# Variants of a nanobody against acylphosphatase

Target, acylphosphatase: MPRLHLRIRGHVQGVFFRVSAVEQALDLRLTGWVRNRNDGSIEIVAEGPEDSLAALRAWCEHGPPGADVQGIEESEDAPTGKFEDFTVRSNV

Starting nanobody: QVQLQESGGGLVQAGGSLRLSCAASGYSISIYTMGWYRQAPGKEREFVAAIDTGGKTNYADSVKGRFTISRDNAKNTVYLQMNSLKPEDTAVYYCAAGSIRGGYARRYWGQGTQVTVSS

Modelled complex:
């Protein structure tokens, strides 16, 4: 199953980004997780159909209202998780 | 589930002030990030302000310096103090609560309160 791994930079924390990302991913029937990172970025891992992953990535270019996304870095990872839901992980 | 009820909206002249309240019931707001959104006729709902569980605040650029969000966990209430109001601040204002518990995220909305700023 395809996997998406993003690091999202900008003014993206404290604006309901994580809650909104969960809502987007569940609407797209994606599994995975989202978290804040201590450097101020948002990290997302999602697994599911390629069309759904592309939609999530497109949404991340703007984020929720109030976010100011200034950059997205995409990492290439092998699918490794057996995610059953889309959740928020602890900050790192 | 937390239930949210806004109050304090009304008609005010440009340059004036209003304070909105969001009373919560069901659960304590101490576990939620709280926020305000607004929606003008024919427009999408937009972010106004948020305050996290630790008291850190964030504001939309259009309201910075004019609006202040605060929370009173003892009264289970969130406030939005709106100063130097402009006609473009006219909208229905919605209180929002965001919960992250045990890895799960949920968002809850109030019913909205109308703010109208006349020139």

The site comprised a target loop around G14, V15 and F16, the adjoining helix from R18 to E23, and nearby loops carrying P65, G66 and V88. The binder's framework lay against the first loop and P65 and G66, CDR1 met F16, and CDR3 covered the helix and reached V88. Numbering is sequential along each chain and follows no antibody scheme.

All structures and all effects of sequence changes came from computational prediction, and none was measured. Each mutant was made from, and compared with, the best sequence up to that point, called the working design.

## 1. Positions 34 and 107

The first mutant changed M to W at position 34 in CDR1 and R to I at position 107 in CDR3. M34 grazed target F16, while R107 lay against target V19 and E23, hydrogen-bonded to S20 and formed a salt bridge with E23.

Predicted binding was essentially unchanged, and neither change was kept. I107 packed against target F16, V19 and E23, W34 stayed peripheral, and binder I100 lost contact with target R18. New hydrophobic packing may have offset the lost polar bonds.

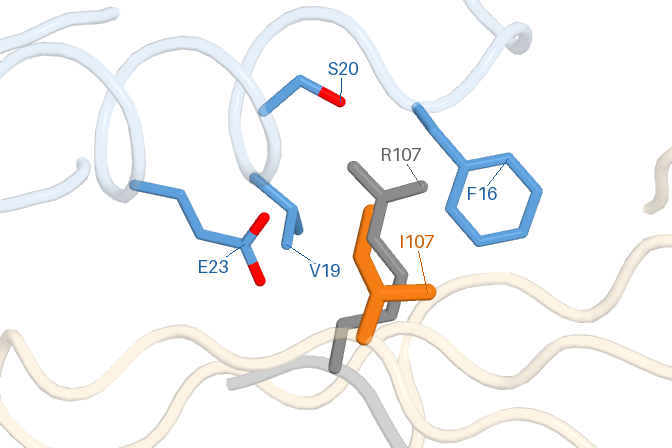
R to I at position 107, with the old side chain gray, the new one orange, and target F16, V19, S20 and E23 blue. In every panel, a dashed line is a polar contact in that particular model; only those that persist from model to model count as bonds in the text.

## 2. Position 34

The same methionine at the edge of target F16 was changed alone, M to V at position 34. Predicted affinity stayed about level, so the starting sequence remained the working design. Valine also just brushed F16, and binder N58 lost its packing against target G14. The methionine apparently offered little that valine could not.

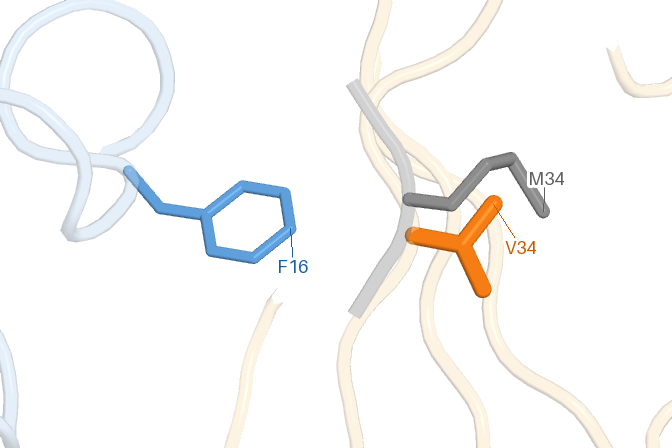
M to V at position 34, beside target F16.

## 3. Positions 98 and 103

Two CDR3 glycines were replaced, G to Y at position 98 and G to Y at position 103. G98 lightly touched target F16 and V19, and G103 shared a backbone hydrogen bond with target V88.

Predicted binding was reduced, and the mutant could not be placed reliably on the target. Glycine takes little room and allows unusual backbone angles, so either ring might have crowded the interface or reshaped the loop.

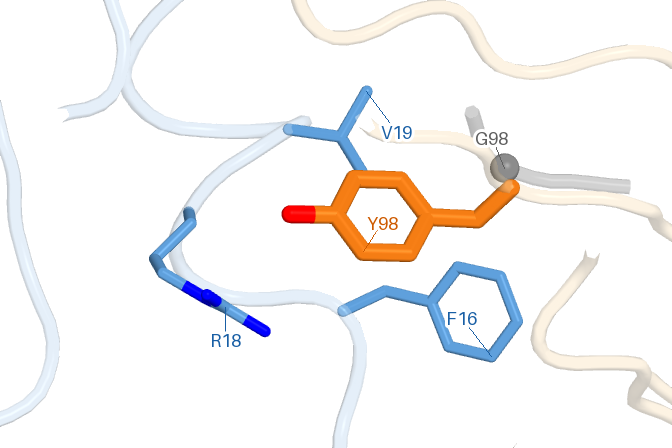
G to Y at position 98, with target F16, R18 and V19.

## 4. Positions 35 and 50

This mutant combined G to A at position 35 in CDR1 with A to S at position 50 in CDR2. Both original residues skimmed target F16, and A50 also skimmed target G14.

The pair was computed to be unfavorable and gave no dependable binding geometry. Extra bulk or a hydroxyl beside the phenyl ring may have been poorly accommodated.

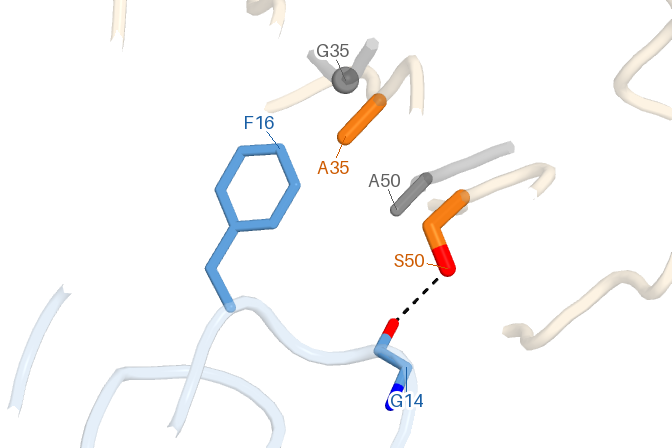
A to S at position 50 and G to A at position 35, with target G14 and F16.

## 5. Positions 32 and 34

In CDR1, Y to F at position 32 accompanied M to V at position 34. Y32 had no persistent target contact, and M34 only grazed target F16.

Predicted affinity was higher, and this became the working design. Since V34 alone had made no difference, removing the tyrosine hydroxyl seemed responsible, by itself or together with V34. The contacts did not explain the gain: F32 stayed off the target, and binder I100 lost its packing against target V19.

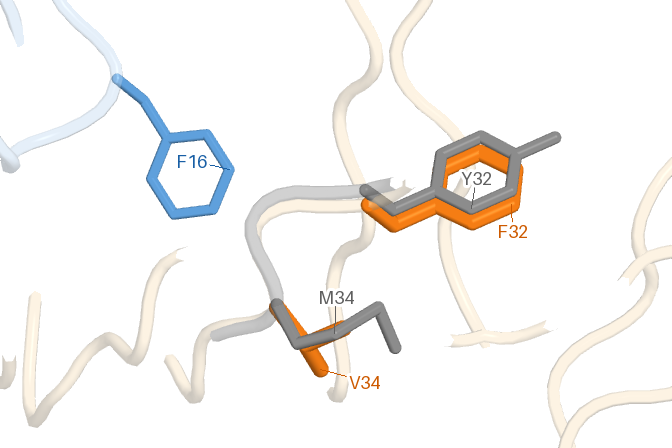
M to V at position 34 and Y to F at position 32, with target F16.

## 6. Positions 106 and 107

Adjacent CDR3 arginines were changed, R to V at position 106 and R to Y at position 107. R106 only brushed target V19, whereas R107 engaged V19, S20 and E23 on the target helix.

Predicted binding was greatly reduced, with no trustworthy model of the complex. Losing the salt bridge may have contributed, but I107 had been tolerated without it, so tyrosine's shape or the loss of R106 could also have mattered.

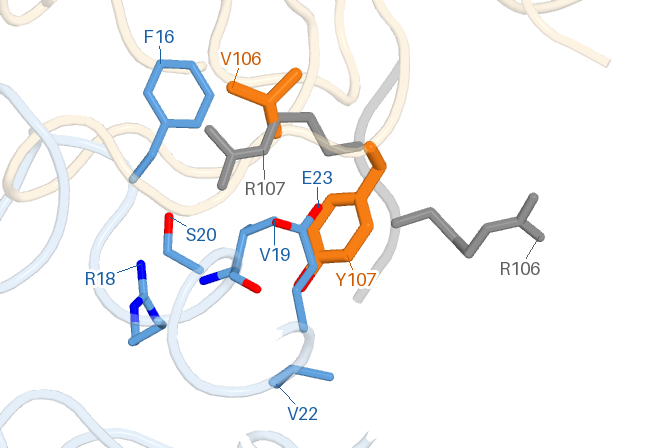
R to Y at position 107 and R to V at position 106, overlaid on the earlier design's pose, with target residues including V19, S20 and E23.

## 7. Positions 103 and 107

Here G to K at position 103 was paired with R to H at position 107. The glycine had bonded to the backbone of target V88, and the arginine to target S20 and E23.

Predicted affinity was much lower, and the binder's placement was uncertain. Histidine, shorter and mostly neutral, was probably a poor partner for E23, and lysine may have disturbed the loop near V88.

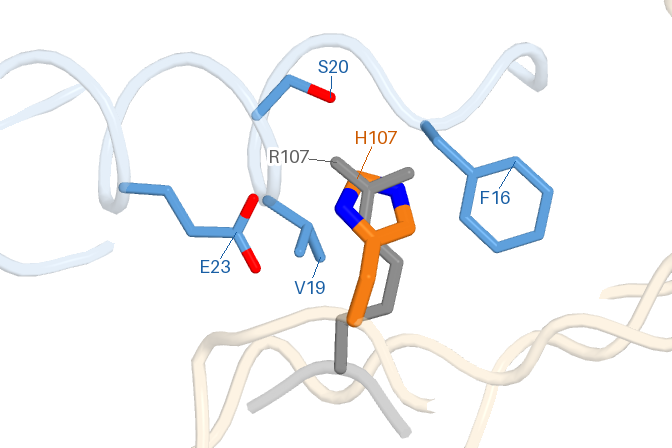
R to H at position 107, with target F16, V19, S20 and E23.

## 8. Positions 58 and 98

The changes were N to I at position 58 in CDR2 and G to V at position 98. N58 hydrogen-bonded to the backbone of target G14, and G98 sat at the fringe of target F16.

The combination was computed to be strongly unfavorable, leaving no clear docking arrangement. An isoleucine side chain cannot make that hydrogen bond, and branched valine may have fitted badly beside F16.

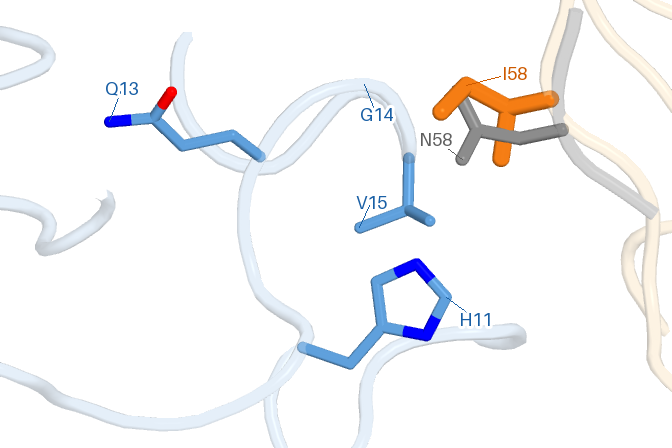
N to I at position 58, with target H11, Q13, G14 and V15.

## 9. Positions 58 and 103

This mutant carried N to Y at position 58 and G to L at position 103. Both original residues hydrogen-bonded to the target backbone, at G14 and V88 respectively.

Predicted binding was sharply reduced, and no contacts could be assigned with confidence. Larger side chains may have upset polar anchors in two separate parts of the site.

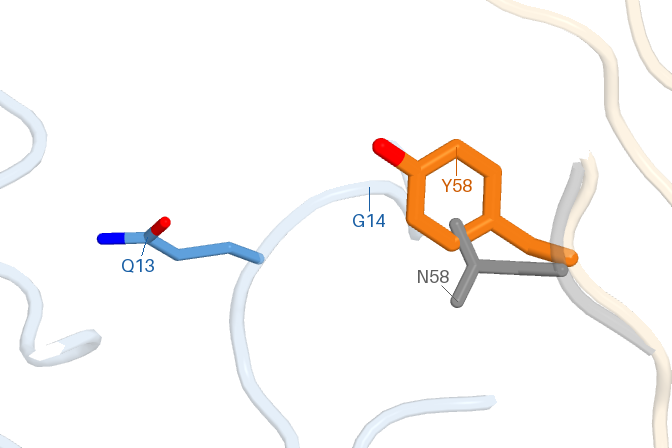
N to Y at position 58, superimposed on the earlier design's pose, with target Q13 and G14.

## 10. Positions 103 and 107

Next came G to Y at position 103 and R to N at position 107, replacing the partner of target V88 and the residue spanning target V19, S20 and E23.

Predicted affinity was far lower, without a reliable bound structure. Asparagine is polar but lacks arginine's reach and charge, and offers little of isoleucine's hydrophobic surface. That could have mattered, as could the tyrosine, which had also appeared in mutant 3.

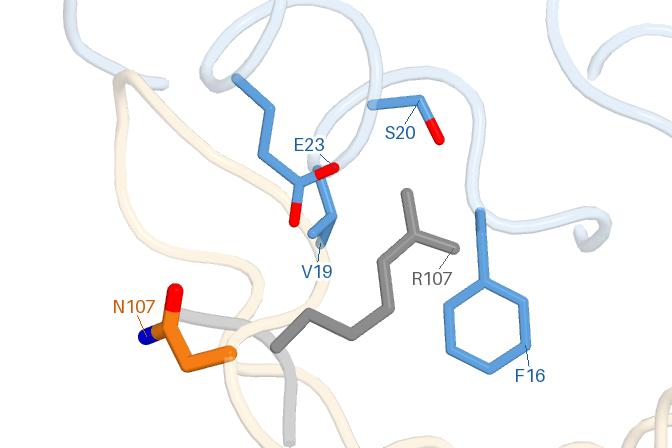
R to N at position 107, laid over the earlier design's pose, with target F16, V19, S20 and E23.

## 11. Positions 34 and 106

V to Y at position 34 was combined with R to G at position 106. The old side chains made only glancing contact, with target F16 and V19 respectively.

The pair was computed to be highly unfavorable, and the binding mode was unresolved. Such light contacts did not explain the drop. Position 34 had accepted tryptophan earlier, which argued against size alone, and glycine at 106 may have loosened CDR3.

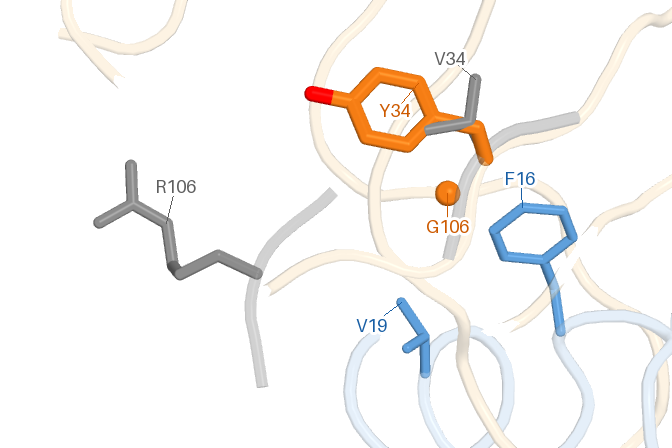
V to Y at position 34 and R to G at position 106, overlaid on the earlier design's pose, with target F16 and V19.

## 12. Position 99

A single CDR3 change, S to L at position 99, replaced a serine that had no lasting contact with the target.

Predicted binding was greatly improved, and L99 joined F32 and V34 in the working design. Leucine made no steady target contact either, so direct packing did not account for the result. It may have helped CDR3 settle into a shape suited to the site.

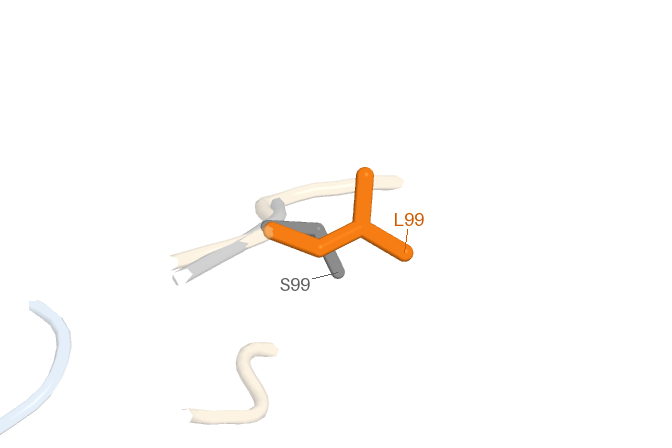
S to L at position 99, with no target residue near enough to be drawn.

## 13. Positions 58 and 107

This mutant had N to D at position 58 and R to K at position 107. In the working design, N58 rested against target G14, while R107 touched target V19, hydrogen-bonded to S20 and paired with the charge of E23.

Predicted affinity was much lower. D58 instead packed against and hydrogen-bonded to target H11, and binder F47 lost contact with target P65. K107 touched V19 and E23 and kept the S20 bond, but formed no salt bridge. Positive charge alone thus did not reproduce arginine's interactions, although the new acid at 58 could equally have caused the loss.

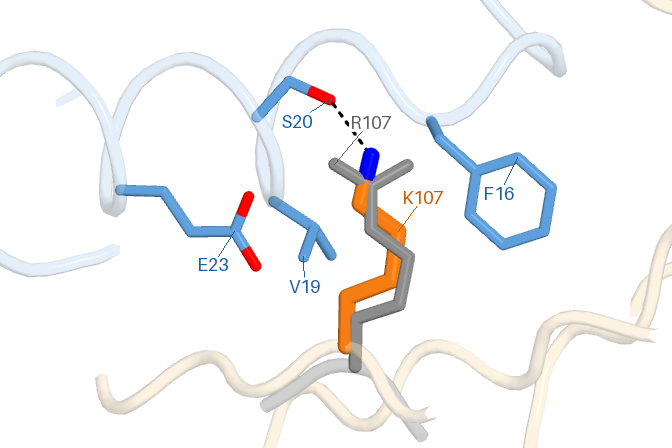
R to K at position 107, with target F16, V19, S20 and E23.

## 14. Positions 33 and 103

T to V at position 33 in CDR1 came with G to H at position 103. T33 packed against target F16, and G103 made its backbone bond to target V88.

Predicted binding was strongly reduced. Yet V33 still met F16, and H103 kept the backbone bond, added another hydrogen bond to V88 and touched target T87. Binder R107 gained packing against target F16 and E23, while binder A105 lost target V19. These contacts gave no clear explanation, though they suggested that CDR3 had shifted.

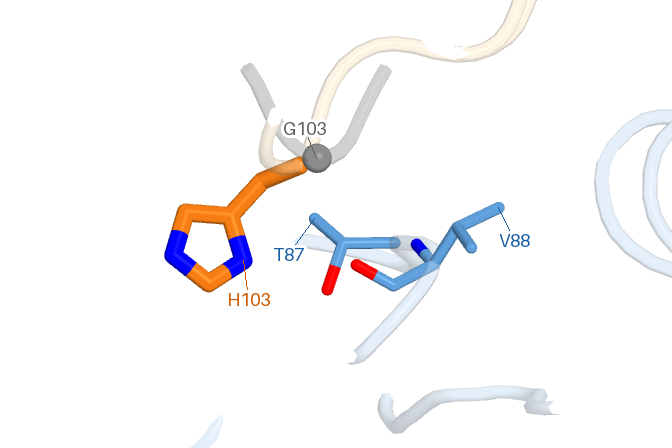
G to H at position 103, with target T87 and V88.

## 15. Positions 98 and 104

Within CDR3, G to A at position 98 was paired with Y to R at position 104. G98 grazed target F16, and Y104 grazed target D85.

The pair was computed to be favorable, and both changes entered the working design. A98 packed against target F16 and V19, binder F47 and A50 gained packing against F16, and R104 had no stable target contact. A methyl group plausibly filled a small hydrophobic gap where valine or tyrosine would have been too large, but its effect was not separated from that of R104.

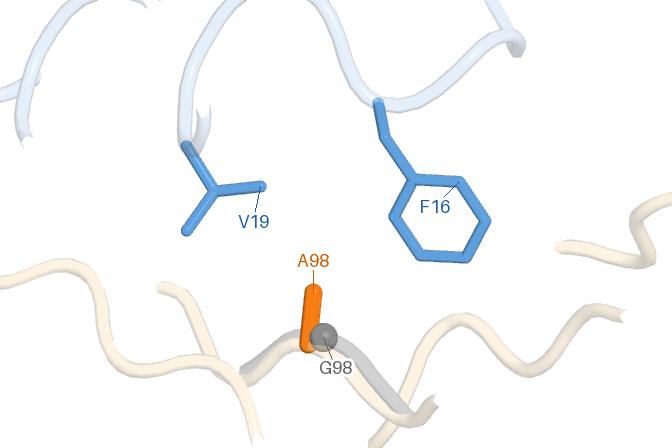
G to A at position 98, with target F16 and V19.

## 16. Positions 33 and 103

The changes were T to I at position 33, which lay against target F16, and G to L at position 103, the backbone partner of target V88.

Predicted affinity was lower. I33 retained the F16 contact, while L103 leaned on target T87 and lost the V88 bond. Side-chain packing may have been a poor exchange for backbone pairing, though losing the threonine hydroxyl could also have contributed.

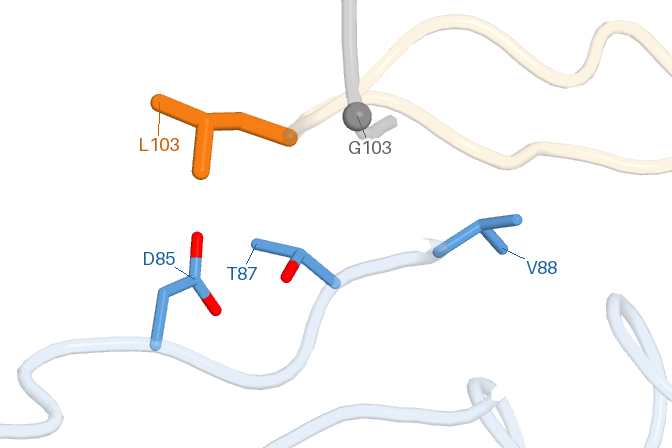
G to L at position 103, with target D85, T87 and V88.

## 17. Positions 103 and 105

This mutant joined G to R at position 103 with A to S at position 105. G103 bonded to target V88, and A105, also in CDR3, nestled against V19 and V22 of the target helix.

Predicted binding was reduced by a wide margin. R103 touched target T87 without the V88 bond, S105 only skimmed target V19, V22 and V88, and binder Y37 lost target P65. A polar hydroxyl probably suited this valine patch poorly, and arginine may have displaced the loop.

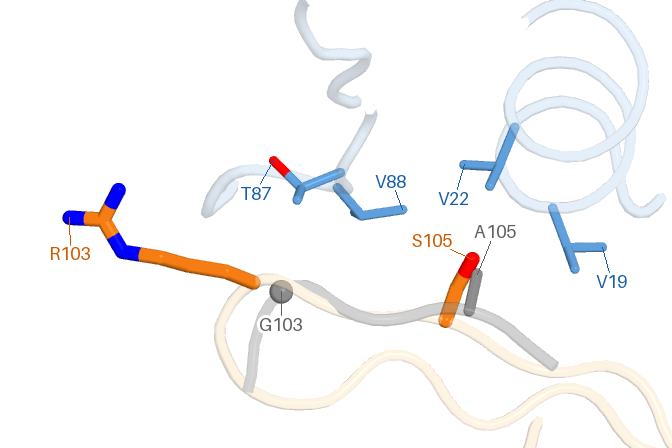
A to S at position 105 and G to R at position 103, with target V19, V22, T87 and V88.

## The resulting design and what the target favors

The best design was mutant 15: QVQLQESGGGLVQAGGSLRLSCAASGYSISIFTVGWYRQAPGKEREFVAAIDTGGKTNYADSVKGRFTISRDNAKNTVYLQMNSLKPEDTAVYYCAAALIRGGRARRYWGQGTQVTVSS

It differed from the start by F32, V34, A98, L99 and R104. Its predicted affinity was much higher, and its interface was modelled with confidence.

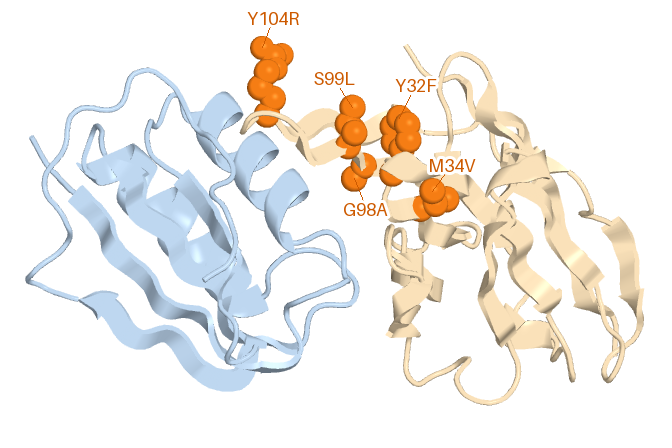
The whole final complex, with the target pale blue, the binder pale orange and the side chains that differ from the start as orange spheres.

The predictions favored a close-fitting, largely hydrophobic surround for target F16, built from binder T33, Y37, F47, A50 and A98. The two framework aromatics also covered target P65, with F47 extending to V15 and G66. Along the helix, small nonpolar side chains suited binder positions 98 and 105, while I100 bridged target R18 and V88. Away from direct contact, leucine at 99 and, alongside V34, phenylalanine at 32 were preferred.

The favored polar anchors were binder N58 against target H11 and G14, the backbone of binder G103 against target V88, and binder R107 against target S20 and E23. Isoleucine was the only replacement at 107 seen in a mutant with no predicted loss.

The predictions argued against replacing binder G103, N58, T33 or R106, putting bulky residues at 98, or placing serine against the hydrophobic patch at 50 or 105. Each of these cautions came from paired changes, so the individual contributions remained uncertain.